Biochemist: The target is a phosphohydrolase from Chlorobaculum parvum.

Target sequence: MLQESIESIRRQVLTQLHTARKEGRTPESIKTAPHTYHHFLVAFMHQLKTSSSGVELFGIPLVIAHDVDEIAVSLS

Starting binder: DLTRRDIRRFIRRLRRAARRGDDRRLARIAYRLLAAAALSPNLSERFKQDIAKLVVEIVQGGVERAEEAIDRLERLL

The two are predicted to dock like this:
């Protein structure tokens, strides 16, 4: 169950990043619902970086958002 | 709802795991804190983000480096 959620989170994020790349669009943030946030951090723990502004994945800020079901990569 | 007392309990457990050299337990406790904070309606988004940042630092630093991040976590209280 936790492992399935982690795999789902990985797939959602990577699929959306791949789509953005194919469309030539730049990710501005990765939005995660409050209930998926910890699964996201577990899923990408060893690829995360911290800065003064918070947590980033591949240079893209992670934000908690209440207007997404699970995960949405916000594009410019 | 996650209280200051609850967070202090997590901090004690994190320190114990770090001092025992138990990386797996350290990470497990840190992930539990992260989940509890994320799901707590009484915590501001900024506080949740600060906790998340420190949890990442604890897990990535492992037992050798975790106490610095644990000390910063305690200062958030």
């Amino acid at each position: 169950m936790l492992q399935e959620s982690i795999e789902s989170i990985r797939r959602q994020v990577l699929t959306q990043l791949h789509t953005a790349r194919k469309e030539g669009r730049t990710p501005e943030s990765i939005k995660t619902a409050p209930h998926t946030y910890h699964h996201f951090l577990v899923a990408f723990m060893h690829q995360l970086k911290t800065s003064s502004s918070g947590v980033e994945l591949f240079g893209i800020p992670l934000v908690i958002a209440h207007d997404v079901d699970e995960i949405a990569v916000s594009l410019s | 709802d996650l209280t200051r007392r609850d967070i202090r309990r997590f901090i004690r457990r994190l320190r114990r795991a770090a001092r025992r050299g138990d990386d797996r337990r350290l990470a497990r406790i840190a992930y539990r804190l992260l989940a509890a904070a994320a799901l707590s309606p009484n915590l501001s988004e900024r506080f949740k983000q600060d906790i998340a940042k420190l949890v990442v630092e604890i897990v990535q630093g492992g037992v050798e480096r975790a106490e610095e991040a644990i000390d910063r976590l305690e200062r958030l209280l």

Structural biologist: All structures and binding effects here are computed, not measured.

Biochemist: What happens with A35T and Q60Y?

Structural biologist: In the binder's second helix, Ala35 rests against target His38. In its third, Gln60 hydrogen-bonds to the backbone of target Met45 and Leu48. Predicted binding is much weaker, with no reliable pose. Tyrosine may be unable to replace the amide's bonds, or threonine may crowd His38.

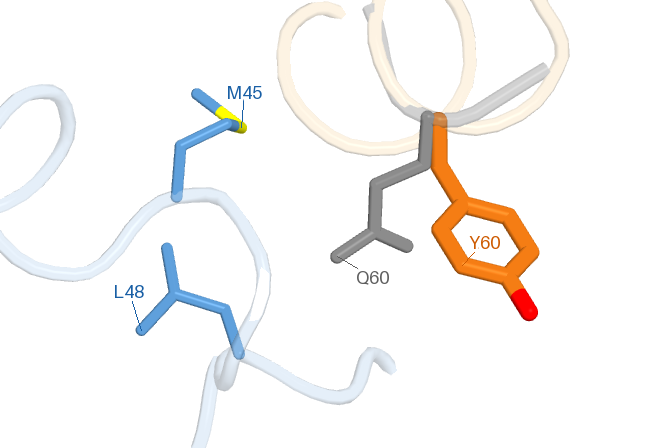
Q60Y overlaid on the earlier pose near Met45 and Leu48, with the old side chain gray, the new one orange and target residues blue. In every panel, a dashed line is a polar contact in that particular model; the text follows the consensus of the predictions, so the two can differ.

Biochemist: And K53Y with Q60M?

Structural biologist: Alongside Gln60, this replaces binder Lys53, which lies against target Thr50 and bonds to the Ser51 backbone. Predicted binding is far weaker, and placement is uncertain. Losing two links to the target's backbone could explain it.

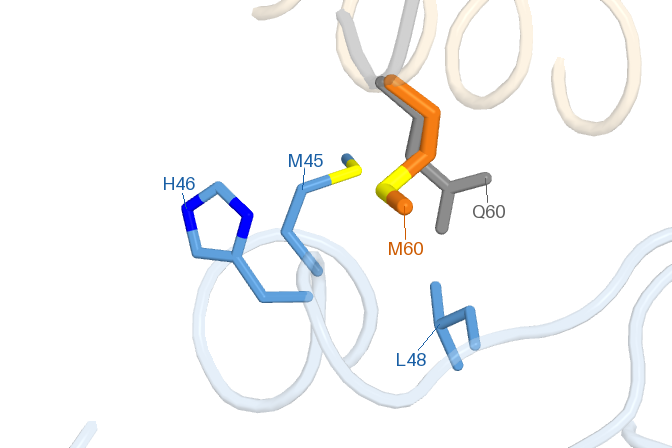
Q60M overlaid on the earlier pose near target Met45, His46 and Leu48.

Biochemist: What about A52I and V59M?

Structural biologist: Both sit in the third helix, Ala52 touching target Tyr37 and Val59 touching target Met45. The pair gives much weaker predicted binding and no trustworthy pose. Branched isoleucine or longer methionine may fit poorly.

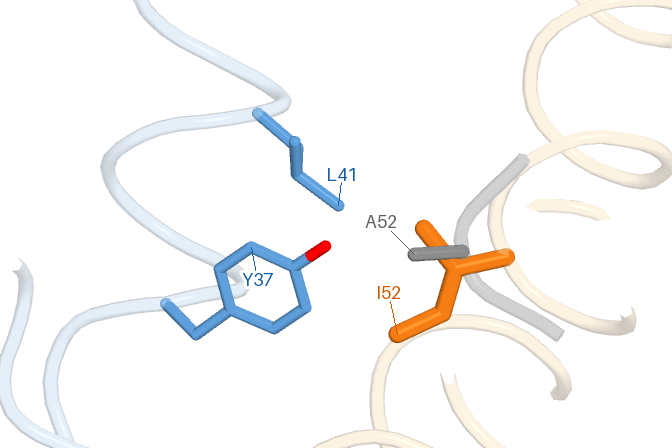
A52I beside target Tyr37 and Leu41.

Biochemist: How do L34M and V56W fare?

Structural biologist: Binder Leu34 contacts target Tyr37, His38 and Leu41, while Val56 nestles among target Met45, Leu48, Thr50 and Val55. Predicted binding is much weaker, without a dependable pose. Tryptophan is plausibly too large for that enclosed spot, though methionine may contribute.

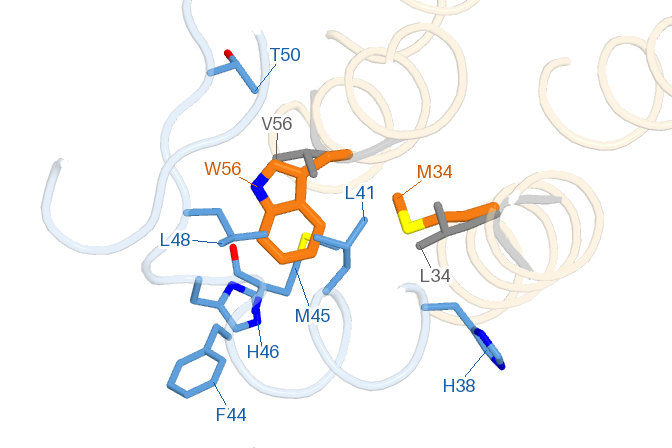
V56W and L34M overlaid on the earlier pose, with target His38, Leu41, Met45, Leu48 and Thr50.

Biochemist: What do K53M and E57A do?

Structural biologist: Binder Lys53 and Glu57 both touch target Thr50, bonding to the Ser51 backbone and Thr50 respectively. They leave predicted binding far weaker and the pose unsettled. Neither new side chain can supply those hydrogen bonds, which this polar strand probably needs.

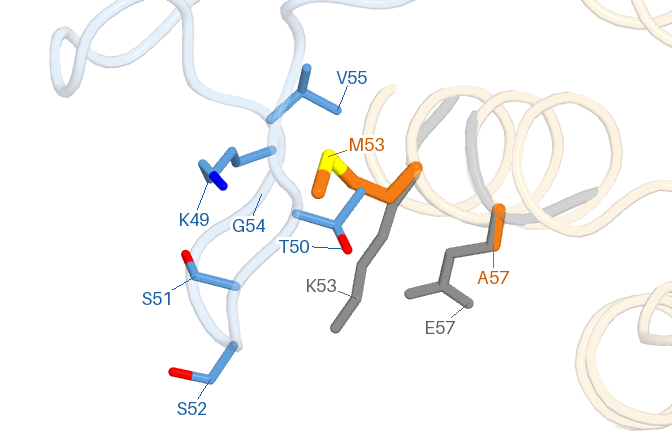
K53M and E57A overlaid on the earlier pose near target Thr50, Ser51 and Val55.

Biochemist: And K48L with Q49N?

Structural biologist: Early in the third helix, Lys48 leans on target Ile64, and Gln49 only grazes target Tyr37 and Ile64. Predicted binding is much stronger, so this becomes the working design. Binder Leu48 meets target Pro34 and Ile64, while Asn49 lies against Val63 and Ile64 and bonds to the Ile64 backbone. Leucine likely suits the nonpolar surface, and the shorter amide seems well placed for the strand, but their contributions cannot be separated.

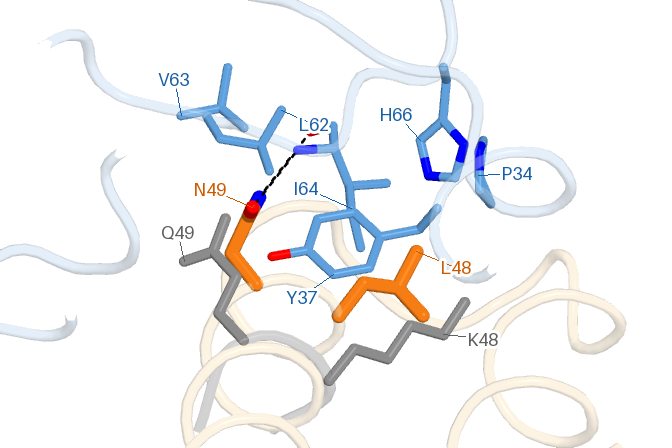
Q49N and K48L with target Pro34, Tyr37, Val63 and Ile64.

Biochemist: What comes of A52F and V56I?

Structural biologist: In the working design, Ala52 touches target Tyr37, and Val56 touches target Leu48 and Thr50. The variant has stronger predicted binding, and both substitutions carry forward. Phe52 reaches target Val55, Leu62 and Ile64, Ile56 keeps only Thr50, and binder Ala35 gains a backbone hydrogen bond with Tyr37. The ring probably fills a hydrophobic hollow beyond alanine's reach, although isoleucine may also help.

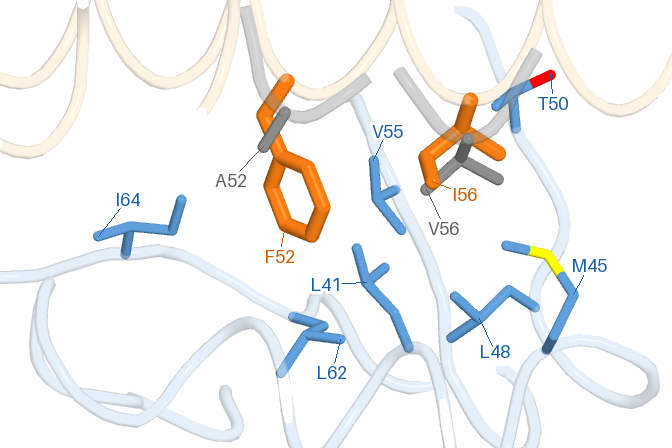
V56I and A52F with target Leu48, Thr50, Val55, Leu62 and Ile64.

Biochemist: How about L34M with N49H?

Structural biologist: Binder Leu34 now touches just target Tyr37, and Asn49 holds the strand at Val63 and Ile64. Predicted binding comes out much weaker. Met34 adds target His38 and Leu41, while His49 bonds to Tyr37 and touches Val55 and Ile64. However, the bond to the Ile64 backbone disappears, as does Ala35's to Tyr37. Those bonds may matter more than the added packing.

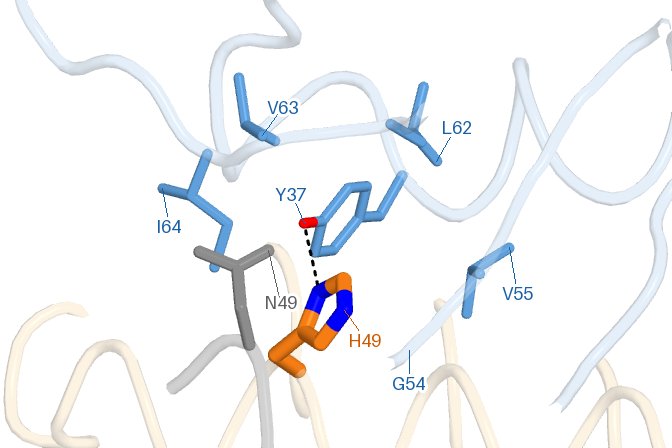
N49H among target Tyr37, Val55, Val63 and Ile64.

Biochemist: What about A38Y and E45V?

Structural biologist: Binder Ala38 sits against target Tyr37. Glu45, in the third helix, contacts target Ala65 and His66 and bonds to the His66 backbone, despite the like charge of nearby Asp67. Here predicted binding is far weaker, with no credible pose. Tyrosine may crowd a tight spot, and valine's side chain cannot hydrogen-bond.

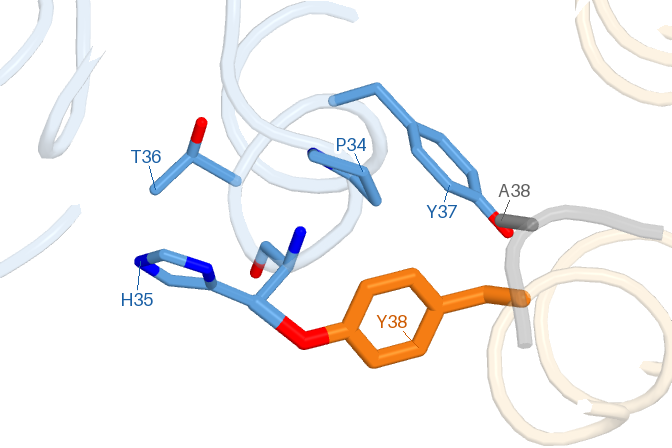
A38Y near target Pro34, His35, Thr36 and Tyr37.

Biochemist: And D1M with I29T?

Structural biologist: Neither Asp1, at the binder's tip, nor Ile29, in its second helix, steadily touches the target. Predicted binding is essentially unchanged, and the working design stays. The replacements make no lasting contact either, which likely explains it.

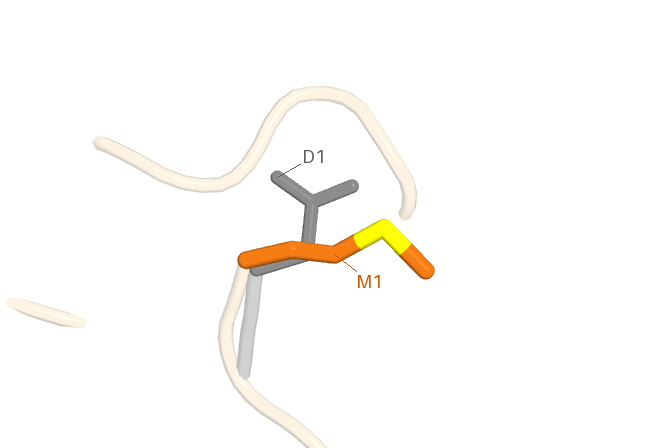
D1M, with no target residue close enough to draw.

Biochemist: What follows from E45K and L48A?

Structural biologist: Binder Glu45 holds the target's Ala65–His66 loop, and binder Leu48 covers Ile64. Predicted binding is weaker. The pose shifts, and neither new residue keeps a steady contact. Lysine might have complemented target Asp67, but any such benefit seems outweighed by the lost bond and packing.

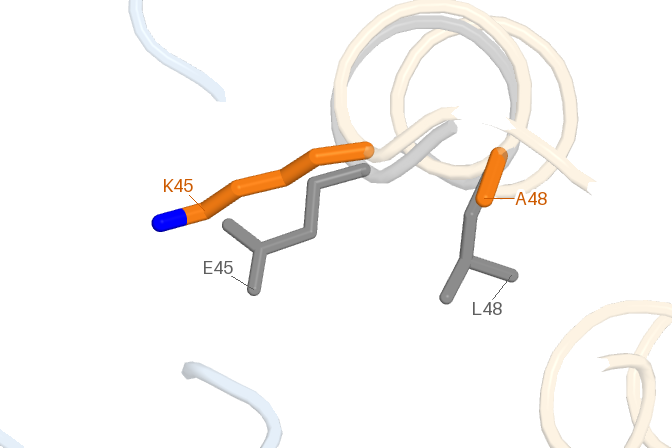
E45K and L48A, with the old binder overlaid on the new pose and no target residue close enough to draw.

Biochemist: What about E45Y and F52L?

Structural biologist: These replace the binder's glutamate at target His66 and its ring against Val55, Leu62 and Ile64. The result is much weaker predicted binding, with no convincing placement. Leucine may underfill the hollow, or tyrosine may fit the loop poorly.

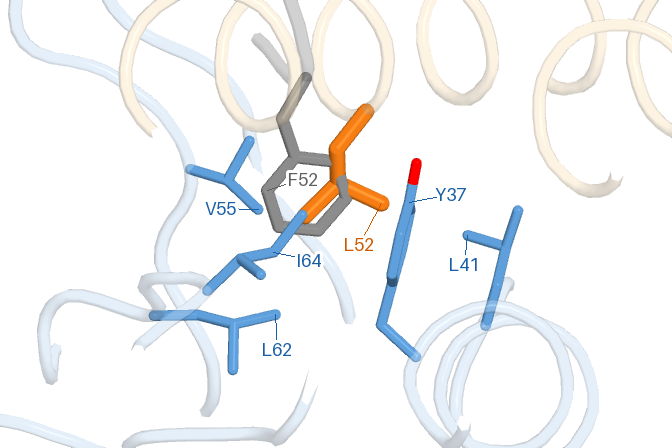
F52L with target Tyr37, Leu41, Val55, Leu62 and Ile64.

Biochemist: And E45M with N49S?

Structural biologist: Binder Glu45 and Asn49 bond to the backbone of target His66 and Ile64 respectively. With both replaced, predicted binding is far weaker. Binder Met45 still touches Ile64 and His66, but Ser49 merely brushes Tyr37 and Ile64, and Phe52 loses Ile64. Both backbone bonds are gone, suggesting that packing alone cannot hold this stretch.

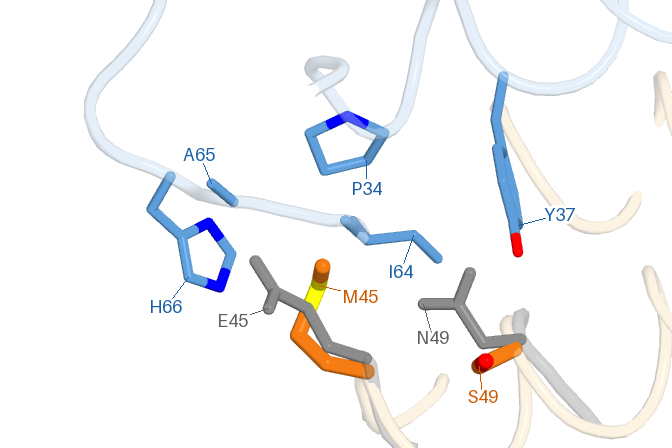
E45M and N49S near target Tyr37, Ile64, Ala65 and His66, with the old binder overlaid on the new pose.

Biochemist: How do F52H and E57D fare?

Structural biologist: Binder Phe52 occupies the hydrophobic hollow, and Glu57 bonds to target Thr50. Predicted binding turns much weaker, and the pose is unreliable. Histidine may be too polar for the hollow, and aspartate too short to reach Thr50.

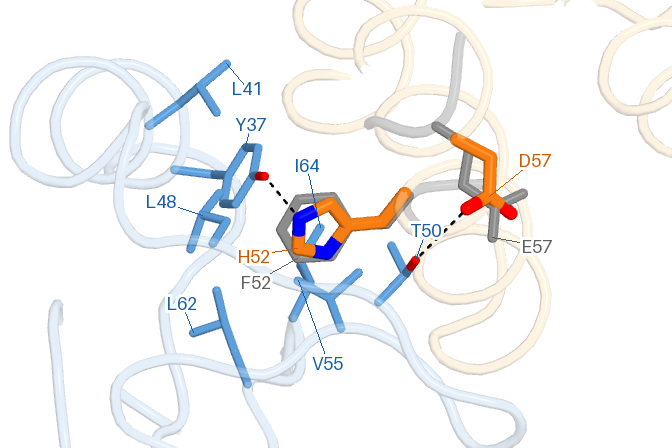
F52H and E57D with target Thr50, Val55, Leu62 and Ile64.

Biochemist: What happens with E45D and I56A?

Structural biologist: Binder Glu45 reaches the target's His66 backbone, while Ile56 rests on Thr50. Far weaker binding is predicted, with no settled pose. Both side chains shrink, so aspartate may miss the loop despite keeping the charge, and alanine may leave a gap.

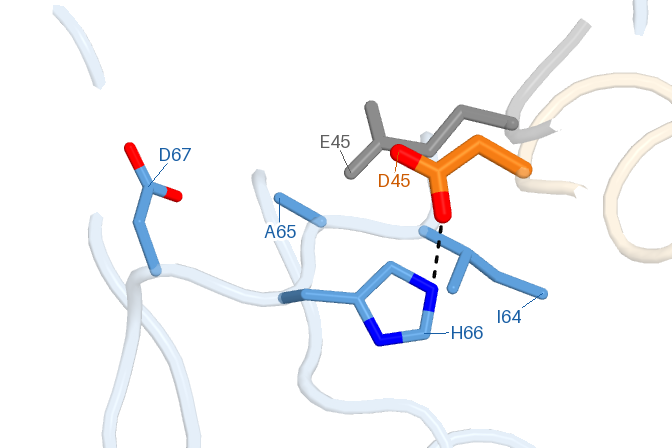
E45D near target Ile64, Ala65, His66 and Asp67.

Biochemist: And N49E with F52R?

Structural biologist: Binder Asn49 bonds to the target's Ile64 backbone, next to Phe52 in the hollow. Predicted binding is much weaker, and no dependable pose emerges. Glutamate lacks the amide's hydrogen-bond donor, and arginine would put a charge among nonpolar residues, so either could be responsible.

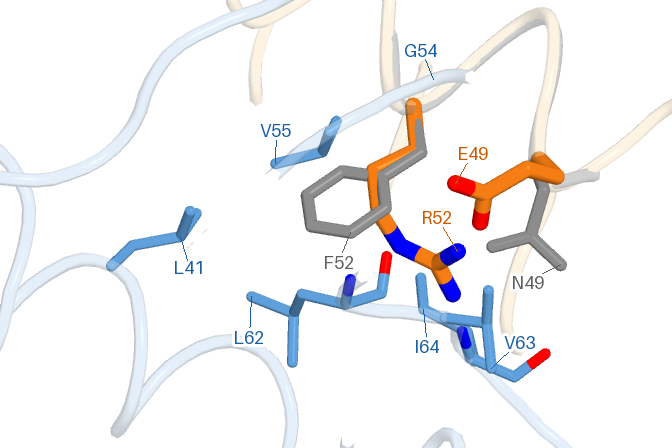
F52R and N49E overlaid on the earlier pose near target Val55, Leu62, Val63 and Ile64.

Biochemist: Which design comes out best overall?

Structural biologist: The one carrying K48L, Q49N, A52F and V56I. Its predicted binding is much stronger than the starting binder's, and its interface is modelled with confidence.

Final binder: DLTRRDIRRFIRRLRRAARRGDDRRLARIAYRLLAAAALSPNLSERFLNDIFKLVIEIVQGGVERAEEAIDRLERLL

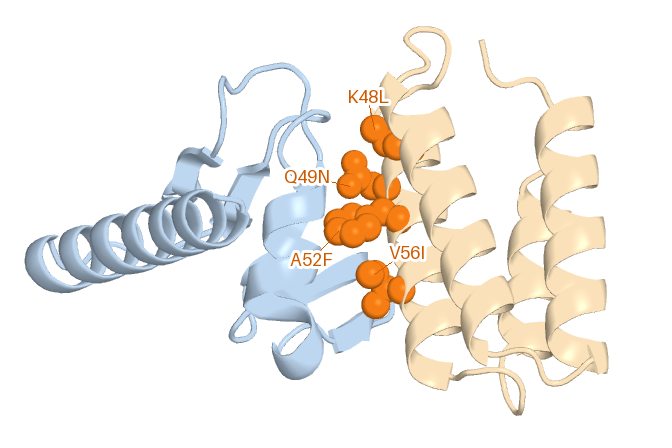
The whole final complex, with the target pale blue, the binder pale orange and side chains that differ from the start as orange spheres.

Biochemist: So what does this target want from a binder?

Structural biologist: Substitutions came in pairs, so individual roles are inferences. The predictions favor a nonpolar center on the third helix: phenylalanine at 52 against target Val55, Leu62 and Ile64, leucine at 48 on Ile64, and a medium-sized branched residue at 56 by Thr50.

Around it, they favor polar side chains of the proper reach. Binder Glu45, Asn49, Lys53 and Gln60 bond to the target backbone at His66, Ile64, Ser51 and Leu48 respectively, and Glu57 bonds to Thr50. On the second helix, Tyr31 covers target Leu41 and Met45, while Leu34 and the small Ala35 and Ala38 meet Tyr37.

The predictions argue against trading those hydrogen bonds for packing, shortening the glutamates, putting polar or charged groups at 52, enlarging the two alanines, or making 56 very large or very small.